Substitutions in a minibinder against a bacterial methyltransferase domain protein

The starting design was an 88-residue minibinder that set its sheet against a strand and neighboring helices of a bacterial methyltransferase type 11 domain-containing protein. All structures and binding outcomes were predicted computationally, and none was measured.

Target sequence: MSLAPEHGVATKLNLGCGFDKREGWLNVDNFAACEPDRLLDLETTPWDLPSDAFEHVLLKHVLEHVGAAFPVFASVMQELYRVTAPGGIVEIHVPHIRHDSYWTDPTHVRPFTLETFQMFSKRANRDWAQSKANVSLIALMIDVDFELEHAEQTYEAEWSRKLRAGEVSPAELYEISRSRWNVAREIQVRLRAVK

Starting binder sequence: MIEFIVEIARIDSDGRLFLFVFVASSDSDVLMNIPQDPGATVEDLELDDLHARAVEAVRTRAPDLEPDSPDGRRLRAALQRALEAARR

This is the structural model for those sequences.
């Protein structure tokens, strides 16, 4: 008897897949019309998914819809940590908080900055505790440990063109995106699970 | 051929040192923002480490990128120039 589950060979998890299903991935969503491989409501925890099973977990335009209340958000982050294999990657794509696309959609309930994704590192939390920084020690509070490996911002085409033309430097553009609306469109990050 | 614009700069509104890598190809343009550890200085940065980290980041958009490829060597040269500029 094989004890391997139906997707025992799948090491890639596409959470909240919608109609963007990926071959070779376990595609999960709560909307049956999308015909996911598994129906799952991310806000209902624990998830019916195995621990330490996935080398790559993708949330593409999903996390901004999840966890309006922090305890729900925390439960989702804990499940992300649980299902991700040691050394696995969680890839997250969300709208930028200073872009109208975040605010236009009334189903968006949680904004993010790049700095948000640094808060899930126990190393950073311990450094902040030692320096007496005035921040929430979320990684320690909810017992997850993710290191932010890199982050990207995508920009409106006008700004990408200016950068390519040398009219702004990368650092200038990043500074502009921290204060001006409708400059950066999306944030994309990769978090590595530390176990 | 991938084109790179690289800058190392402290962001006034943030206070941290960042490595910026703008990646331009026929399919897309993306600006990667790689913050350094809090309190890091330009003098703490080493080219080999920056190159390895930059290659890994760029592989999210160009999965075939190898450090020793022509593109990987151009990225290393851009990083070197950015590091030298930041140290001045």
């Amino acid at each position: 008897m094989s004890l391997a589950p139906e997707h025992g060979v799948a090491t890639k998890l596409n959470l909240g897949c919608g109609f963007d299903k990926r071959e070779g991935w376990l595609n999960v969503d709560n909307f049956a019309a999308c015909e996911p491989d598994r129906l799952l409501d991310l806000e209902t925890t624990p998830w019916d998914l195995p621990s330490d099973a996935f080398e790559h977990v993708l949330l593409k335009h999903v996390l901004e819809h999840v966890g309006a209340a922090f305890p729900v958000f925390a439960s989702v982050m804990q499940e992300l940590y649980r299902v991700t294999a040691p050394g696995g990657i969680v890839e997250i794509h969300v709208p930028h908080i200073r872009h109208d696309s975040y605010w236009t959609d009334p189903t968006h309930v949680r904004p993010f900055t790049l700095e948000t994704f640094q808060m899930f590192s126990k190393r950073a939390n311990r450094d902040w505790a030692q320096s007496k920084a005035n921040v929430s020690l979320i990684a320690l509070m909810i017992d997850v440990d993710f290191e932010l490996e890199h982050a990207e911002q995508t920009y409106e085409a006008e700004w990408s063109r200016k950068l390519r033309a040398g009219e702004v430097s990368p650092a200038e553009l990043y500074e502009i995106s921290r204060s001006r609306w409708n400059v950066a469109r999306e944030i994309q990050v990769r978090l590595r699970a530390v176990k | 051929m991938i084109e790179f614009i690289v800058e190392i700069a402290r962001i006034d509104s943030d206070g941290r040192l960042f490595l910026f890598v703008f990646v331009a190809s026929s399919d897309s343009d993306v600006l990667m923002n790689i913050p350094q550890d809090p309190g890091a200085t330009v003098e703490d940065l080493e080219l080999d480490d920056l190159h390895a980290r930059a290659v890994e980041a760029v592989r999210t958009r160009a999965p075939d990128l190898e450090p020793d490829s022509p593109d990987g060597r151009r990225l290393r040269a851009a990083l070197q120039r950015a590091l030298e500029a930041a140290r001045r």

On the binder's third strand, Leu31 and Asn33 paired through their backbones with target Gln153 and Ala151. The first two strands covered a target helix bearing Pro170, Ala171 and Tyr174, while binder Asp29 and Arg61 formed salt bridges with target Arg164 and Glu152, respectively. Each step modified the best design so far, termed the reference. Below, residues numbered above 88 belong to the target and all others to the binder.

1. For Glu7Ile + Arg16Ala + Met32Val, the predicted binding verdict was strongly unfavorable. Glu7 had hydrogen-bonded to target Ser169 and the Ala171 backbone, Arg16 had bonded to Gln118, and Met32 had rested against Glu152. The variant could not be placed reliably, so the cause remained unresolved.

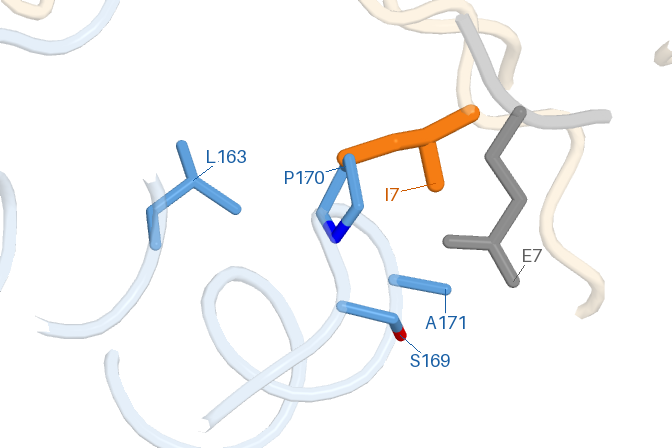
Glu7Ile overlaid on the reference pose near target Ser169, Pro170 and Ala171, with the old side chain gray, the new one orange and target residues blue. Only one of the repeated predictions is pictured each time, with dashes for its possible hydrogen bonds; only those that persist from model to model count as bonds in the text.

2. Against the target, Ile5Phe + Glu7Tyr + Thr60His was predicted to perform far worse than the reference. Rings replaced first-strand side chains beside target Pro170 and a helix threonine that had hydrogen-bonded to Glu152. Crowding or lost polar bonds may have contributed, but no dependable pose emerged.

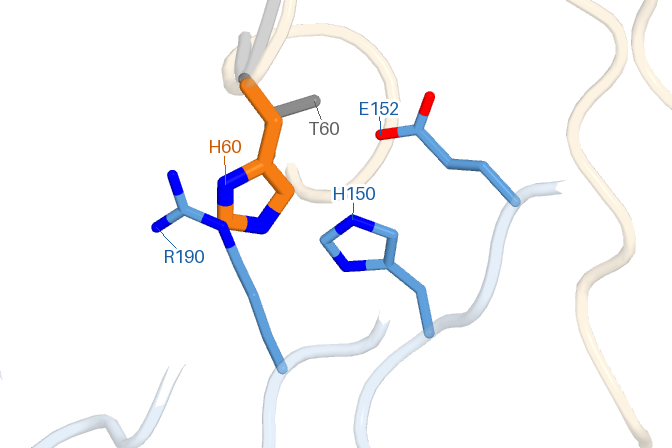
Thr60His overlaid on the reference pose near target His150, Glu152 and Arg190.

3. The modelled interface of Glu7Ser + Phe20Leu + Asp29Ser was much poorer than that of the reference. Ser7 kept the bond to the target Ala171 backbone but lost Ser169, Leu20 no longer reached Tyr174, and Ser29 gave up the Arg164 salt bridge. These losses may have acted together.

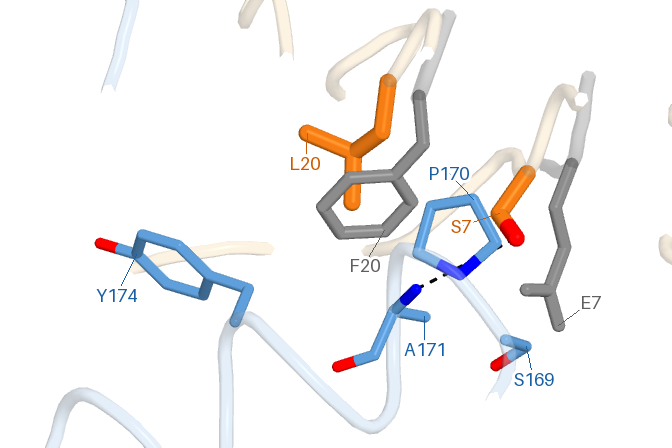
Glu7Ser and Phe20Leu with target Ser169, Pro170, Ala171 and Tyr174.

4. Phe18Tyr + Phe20Arg + Asn33Gly read as a large loss in predicted affinity. All three original residues had leaned on target Tyr174, and the variant's placement was uncertain. Arginine plausibly suited the nonpolar patch poorly, and glycine may have loosened the pairing strand.

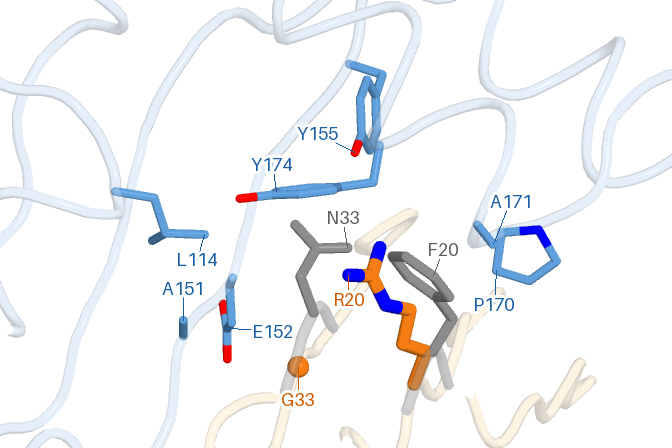
Asn33Gly and Phe20Arg with target Ala151, Pro170 and Tyr174.

5. After Glu7Asp + Phe18Lys + Asn33Ile, predicted binding improved. Ile33 preserved the backbone pairing and Tyr174 contact while adding packing against target Leu114, Ala151 and Gln153. Asp7 retained the glutamate's hydrogen bonds, whereas Lys18 left Tyr174 and the binder's first loop lost its bonds to Glu175. The nonpolar, strand-favoring isoleucine was a plausible source of the gain, although it was not tested alone. This variant became the reference.

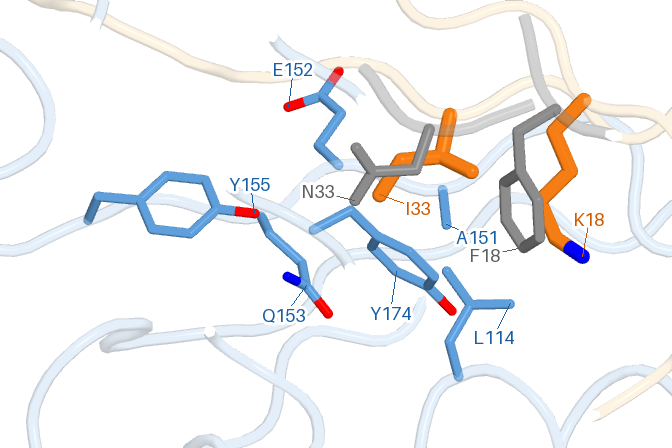
Asn33Ile and Phe18Lys with target Leu114, Ala151, Gln153 and Tyr174.

6. Met32Tyr + Pro38Ser was classed as preserving predicted affinity. Tyr32 lay against target Glu152 as methionine had, and loop residue 38 largely withdrew from Arg123 with no evident net cost. The reference was retained.

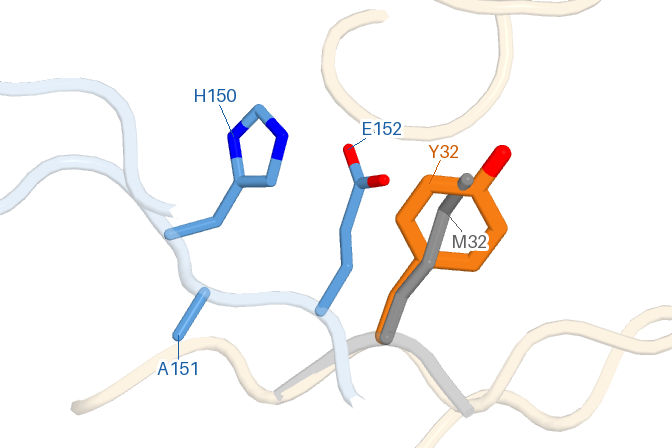
Met32Tyr with target His150, Ala151 and Glu152.

7. For Ala9Val + Arg16Leu + Ser25His, the computed verdict was neutral. Val9 made fuller contact with target Ala171, and Leu16 removed a positive charge near Arg123, but position 25 lost its backbone bond to Arg164. The effects may have cancelled, and no substitution was kept.

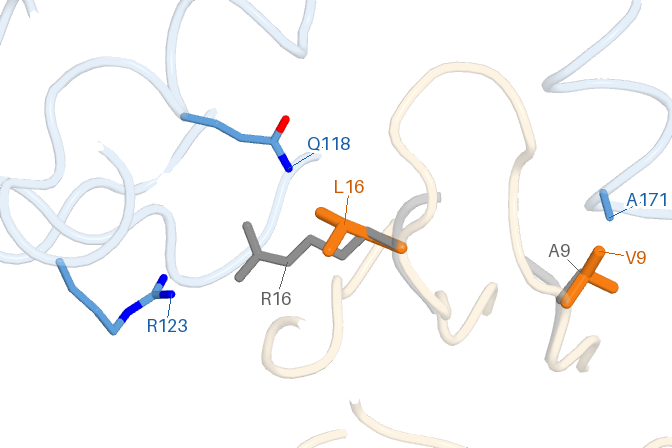
Arg16Leu and Ala9Val with target Gln118, Arg123 and Ala171.

8. Ser25Glu + Met32Tyr + Arg61Gln was predicted to perform on par with the reference. Tyr32 again met target Glu152, while Glu25 and Gln61 found no lasting partners. The salt bridge from Arg61 to Glu152 thus appeared dispensable here. The reference stood.

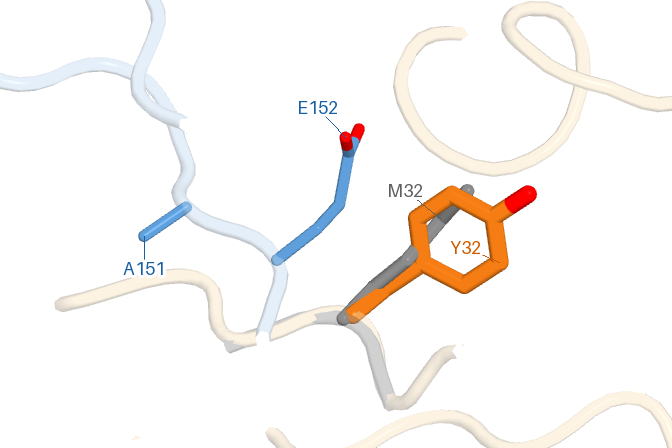
Met32Tyr with target Ala151 and Glu152.

9. The modelled interface of Arg16Gln + Arg61Leu was about equal to that of the reference. Gln16 exchanged a like-charge approach to target Arg123 for a hydrogen bond to Gln118, and Leu61 forfeited the Glu152 salt bridge. Neither was carried forward.

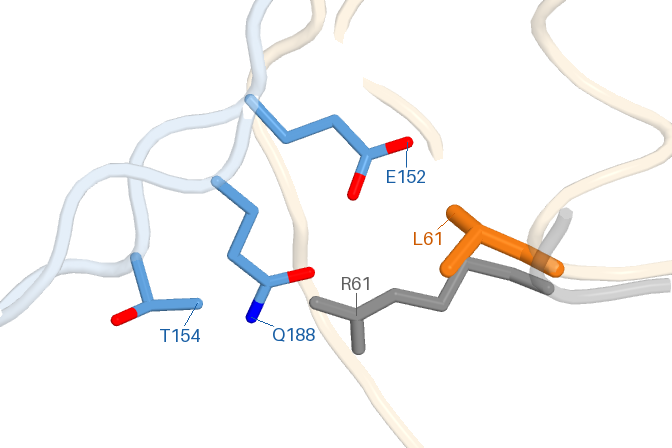
Arg61Leu with target Glu152, Thr154 and Gln188.

10. Ile11Tyr + Ser13Tyr + Ile33Met read as a loss in predicted affinity. Tyr11 bonded to the target Ala171 backbone, Tyr13 bonded to Glu115, Tyr174 and Arg178, and Met33 kept the isoleucine's partners. These richer contacts did not explain the decline, though replacing a branched strand residue with flexible methionine may have carried a cost.

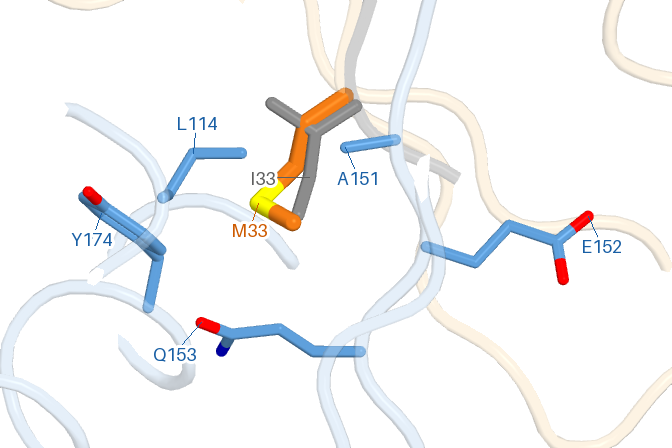
Ile33Met with target Leu114, Ala151, Gln153 and Tyr174.

11. After Ile5Phe + Asp29Tyr, predicted binding remained comparable. Phe5 extended to target Arg164. Tyr29 traded the Arg164 salt bridge for backbone pairing with Tyr155 and packing against Glu156 and Ala157, while binder Glu3 took up Arg164, perhaps compensating. The reference was unchanged.

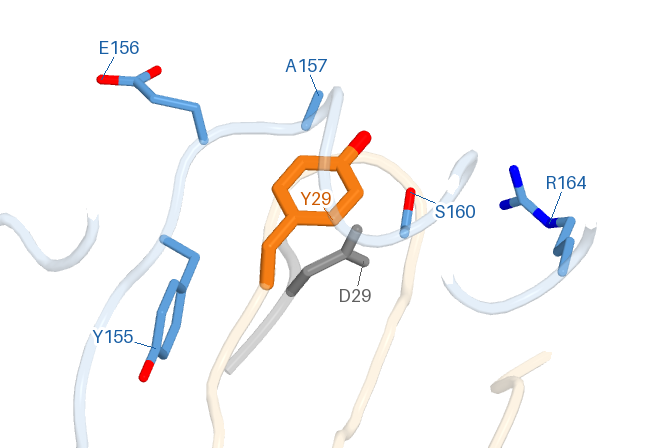
Asp29Tyr with target Tyr155, Glu156, Ala157, Ser160 and Arg164.

12. Asp29Glu + Leu31Met + Met32Phe was classed as enhancing predicted affinity. Along the third strand, Glu29 kept the salt bridge to target Arg164 and hydrogen-bonded to Ser160, Met31 reproduced the leucine's contacts, and Phe32 covered His150 as well as Glu152. The longer acid and broad ring may both have helped. All three entered the new reference.

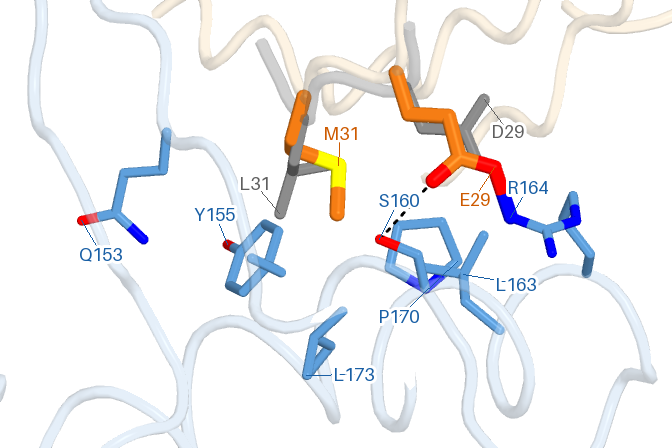
Leu31Met and Asp29Glu with target Gln153, Tyr155, Ser160, Arg164 and Pro170.

13. For Arg16Gln + Phe20Leu, the predicted verdict was neutral. Gln16 again bonded to target Gln118, and Leu20 held Pro170 and Ala171 but not Tyr174. This suggested that Phe20Leu alone had not caused the large loss in step 3, although the backgrounds differed. Neither substitution was adopted.

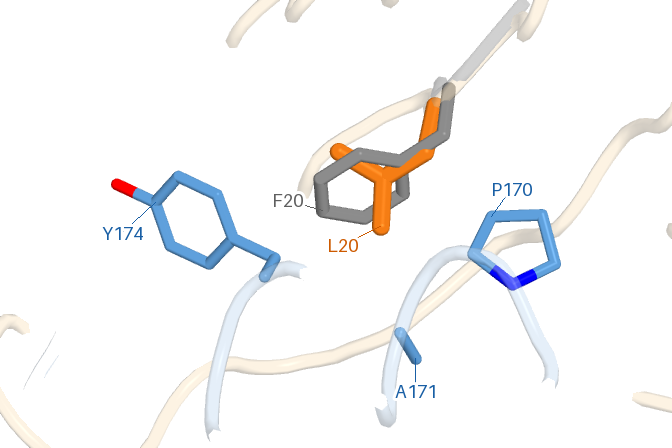
Phe20Leu with target Pro170, Ala171 and Tyr174.

14. Val30Arg + Ile34Phe was predicted to perform better than the reference. Where valine had simply touched target Glu152 and Thr154, Arg30 formed a salt bridge with Glu152, stayed against Thr154 and hydrogen-bonded to Gln188. Phe34 met His150 as isoleucine had, and the binder's first loop regained its bonds to Glu175. Charge pairing was a likely contributor but was not isolated. Both substitutions were kept.

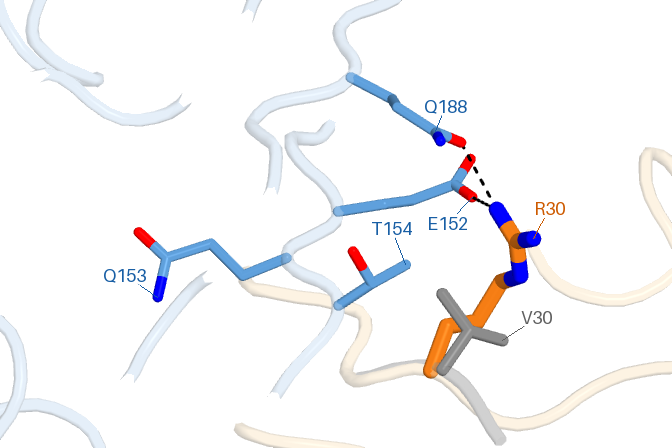
Val30Arg with target Glu152, Thr154 and Gln188.

15. The modelled interface of Phe20Val + Met31Leu + Glu56Tyr was worse than that of the reference. Val20 retained only target Pro170, losing Ala171 and Tyr174. Leu31 added Leu173 and Tyr174, and Tyr56 replaced an acid near Glu149 with a hydrogen bond to Arg192. The small valine seemed the likeliest liability, though nearby binder contacts with Glu175 were also lost.

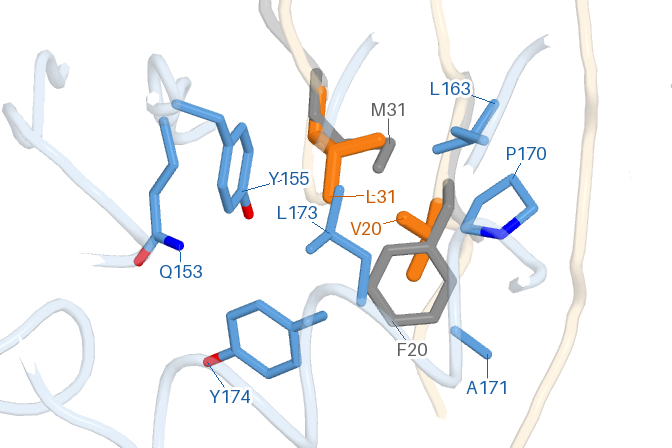
Met31Leu and Phe20Val with target Tyr155, Pro170, Ala171, Leu173 and Tyr174.

The best design came from step 14 and carried Glu7Asp + Phe18Lys + Asp29Glu + Val30Arg + Leu31Met + Met32Phe + Asn33Ile + Ile34Phe. It was predicted to bind far better than the starting design, with a confidently modelled interface.

Final binder sequence: MIEFIVDIARIDSDGRLKLFVFVASSDSERMFIFPQDPGATVEDLELDDLHARAVEAVRTRAPDLEPDSPDGRRLRAALQRALEAARR

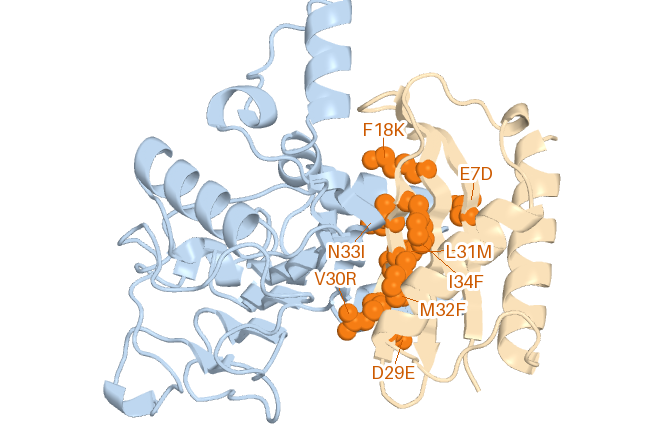
The final complex, with the target pale blue, the binder pale orange and side chains differing from the start as orange spheres.

Overall, the predictions favored a third strand paired with target Ala151 and Gln153, and every gain included substitutions on that strand. The preferred combination placed isoleucine at binder position 33 against Leu114 and Tyr174, a nonpolar chain at 31 against Tyr155 and Pro170, and aromatic rings at 32 and 34 against His150. Complementary charges accompanied these, with glutamate at 29 facing Arg164 and arginine at 30 facing Glu152.

At the target helix, the predictions favored an acid at binder position 7, bonded to Ser169 and the Ala171 backbone, and a sizeable hydrophobic residue, phenylalanine or leucine, at 20. Positions 16 and 61 were more tolerant. They argued against removing the acid at 7, placing valine or arginine at 20, using glycine or methionine at 33, or adding tyrosines at 11 and 13, although each of these was tested only alongside other substitutions.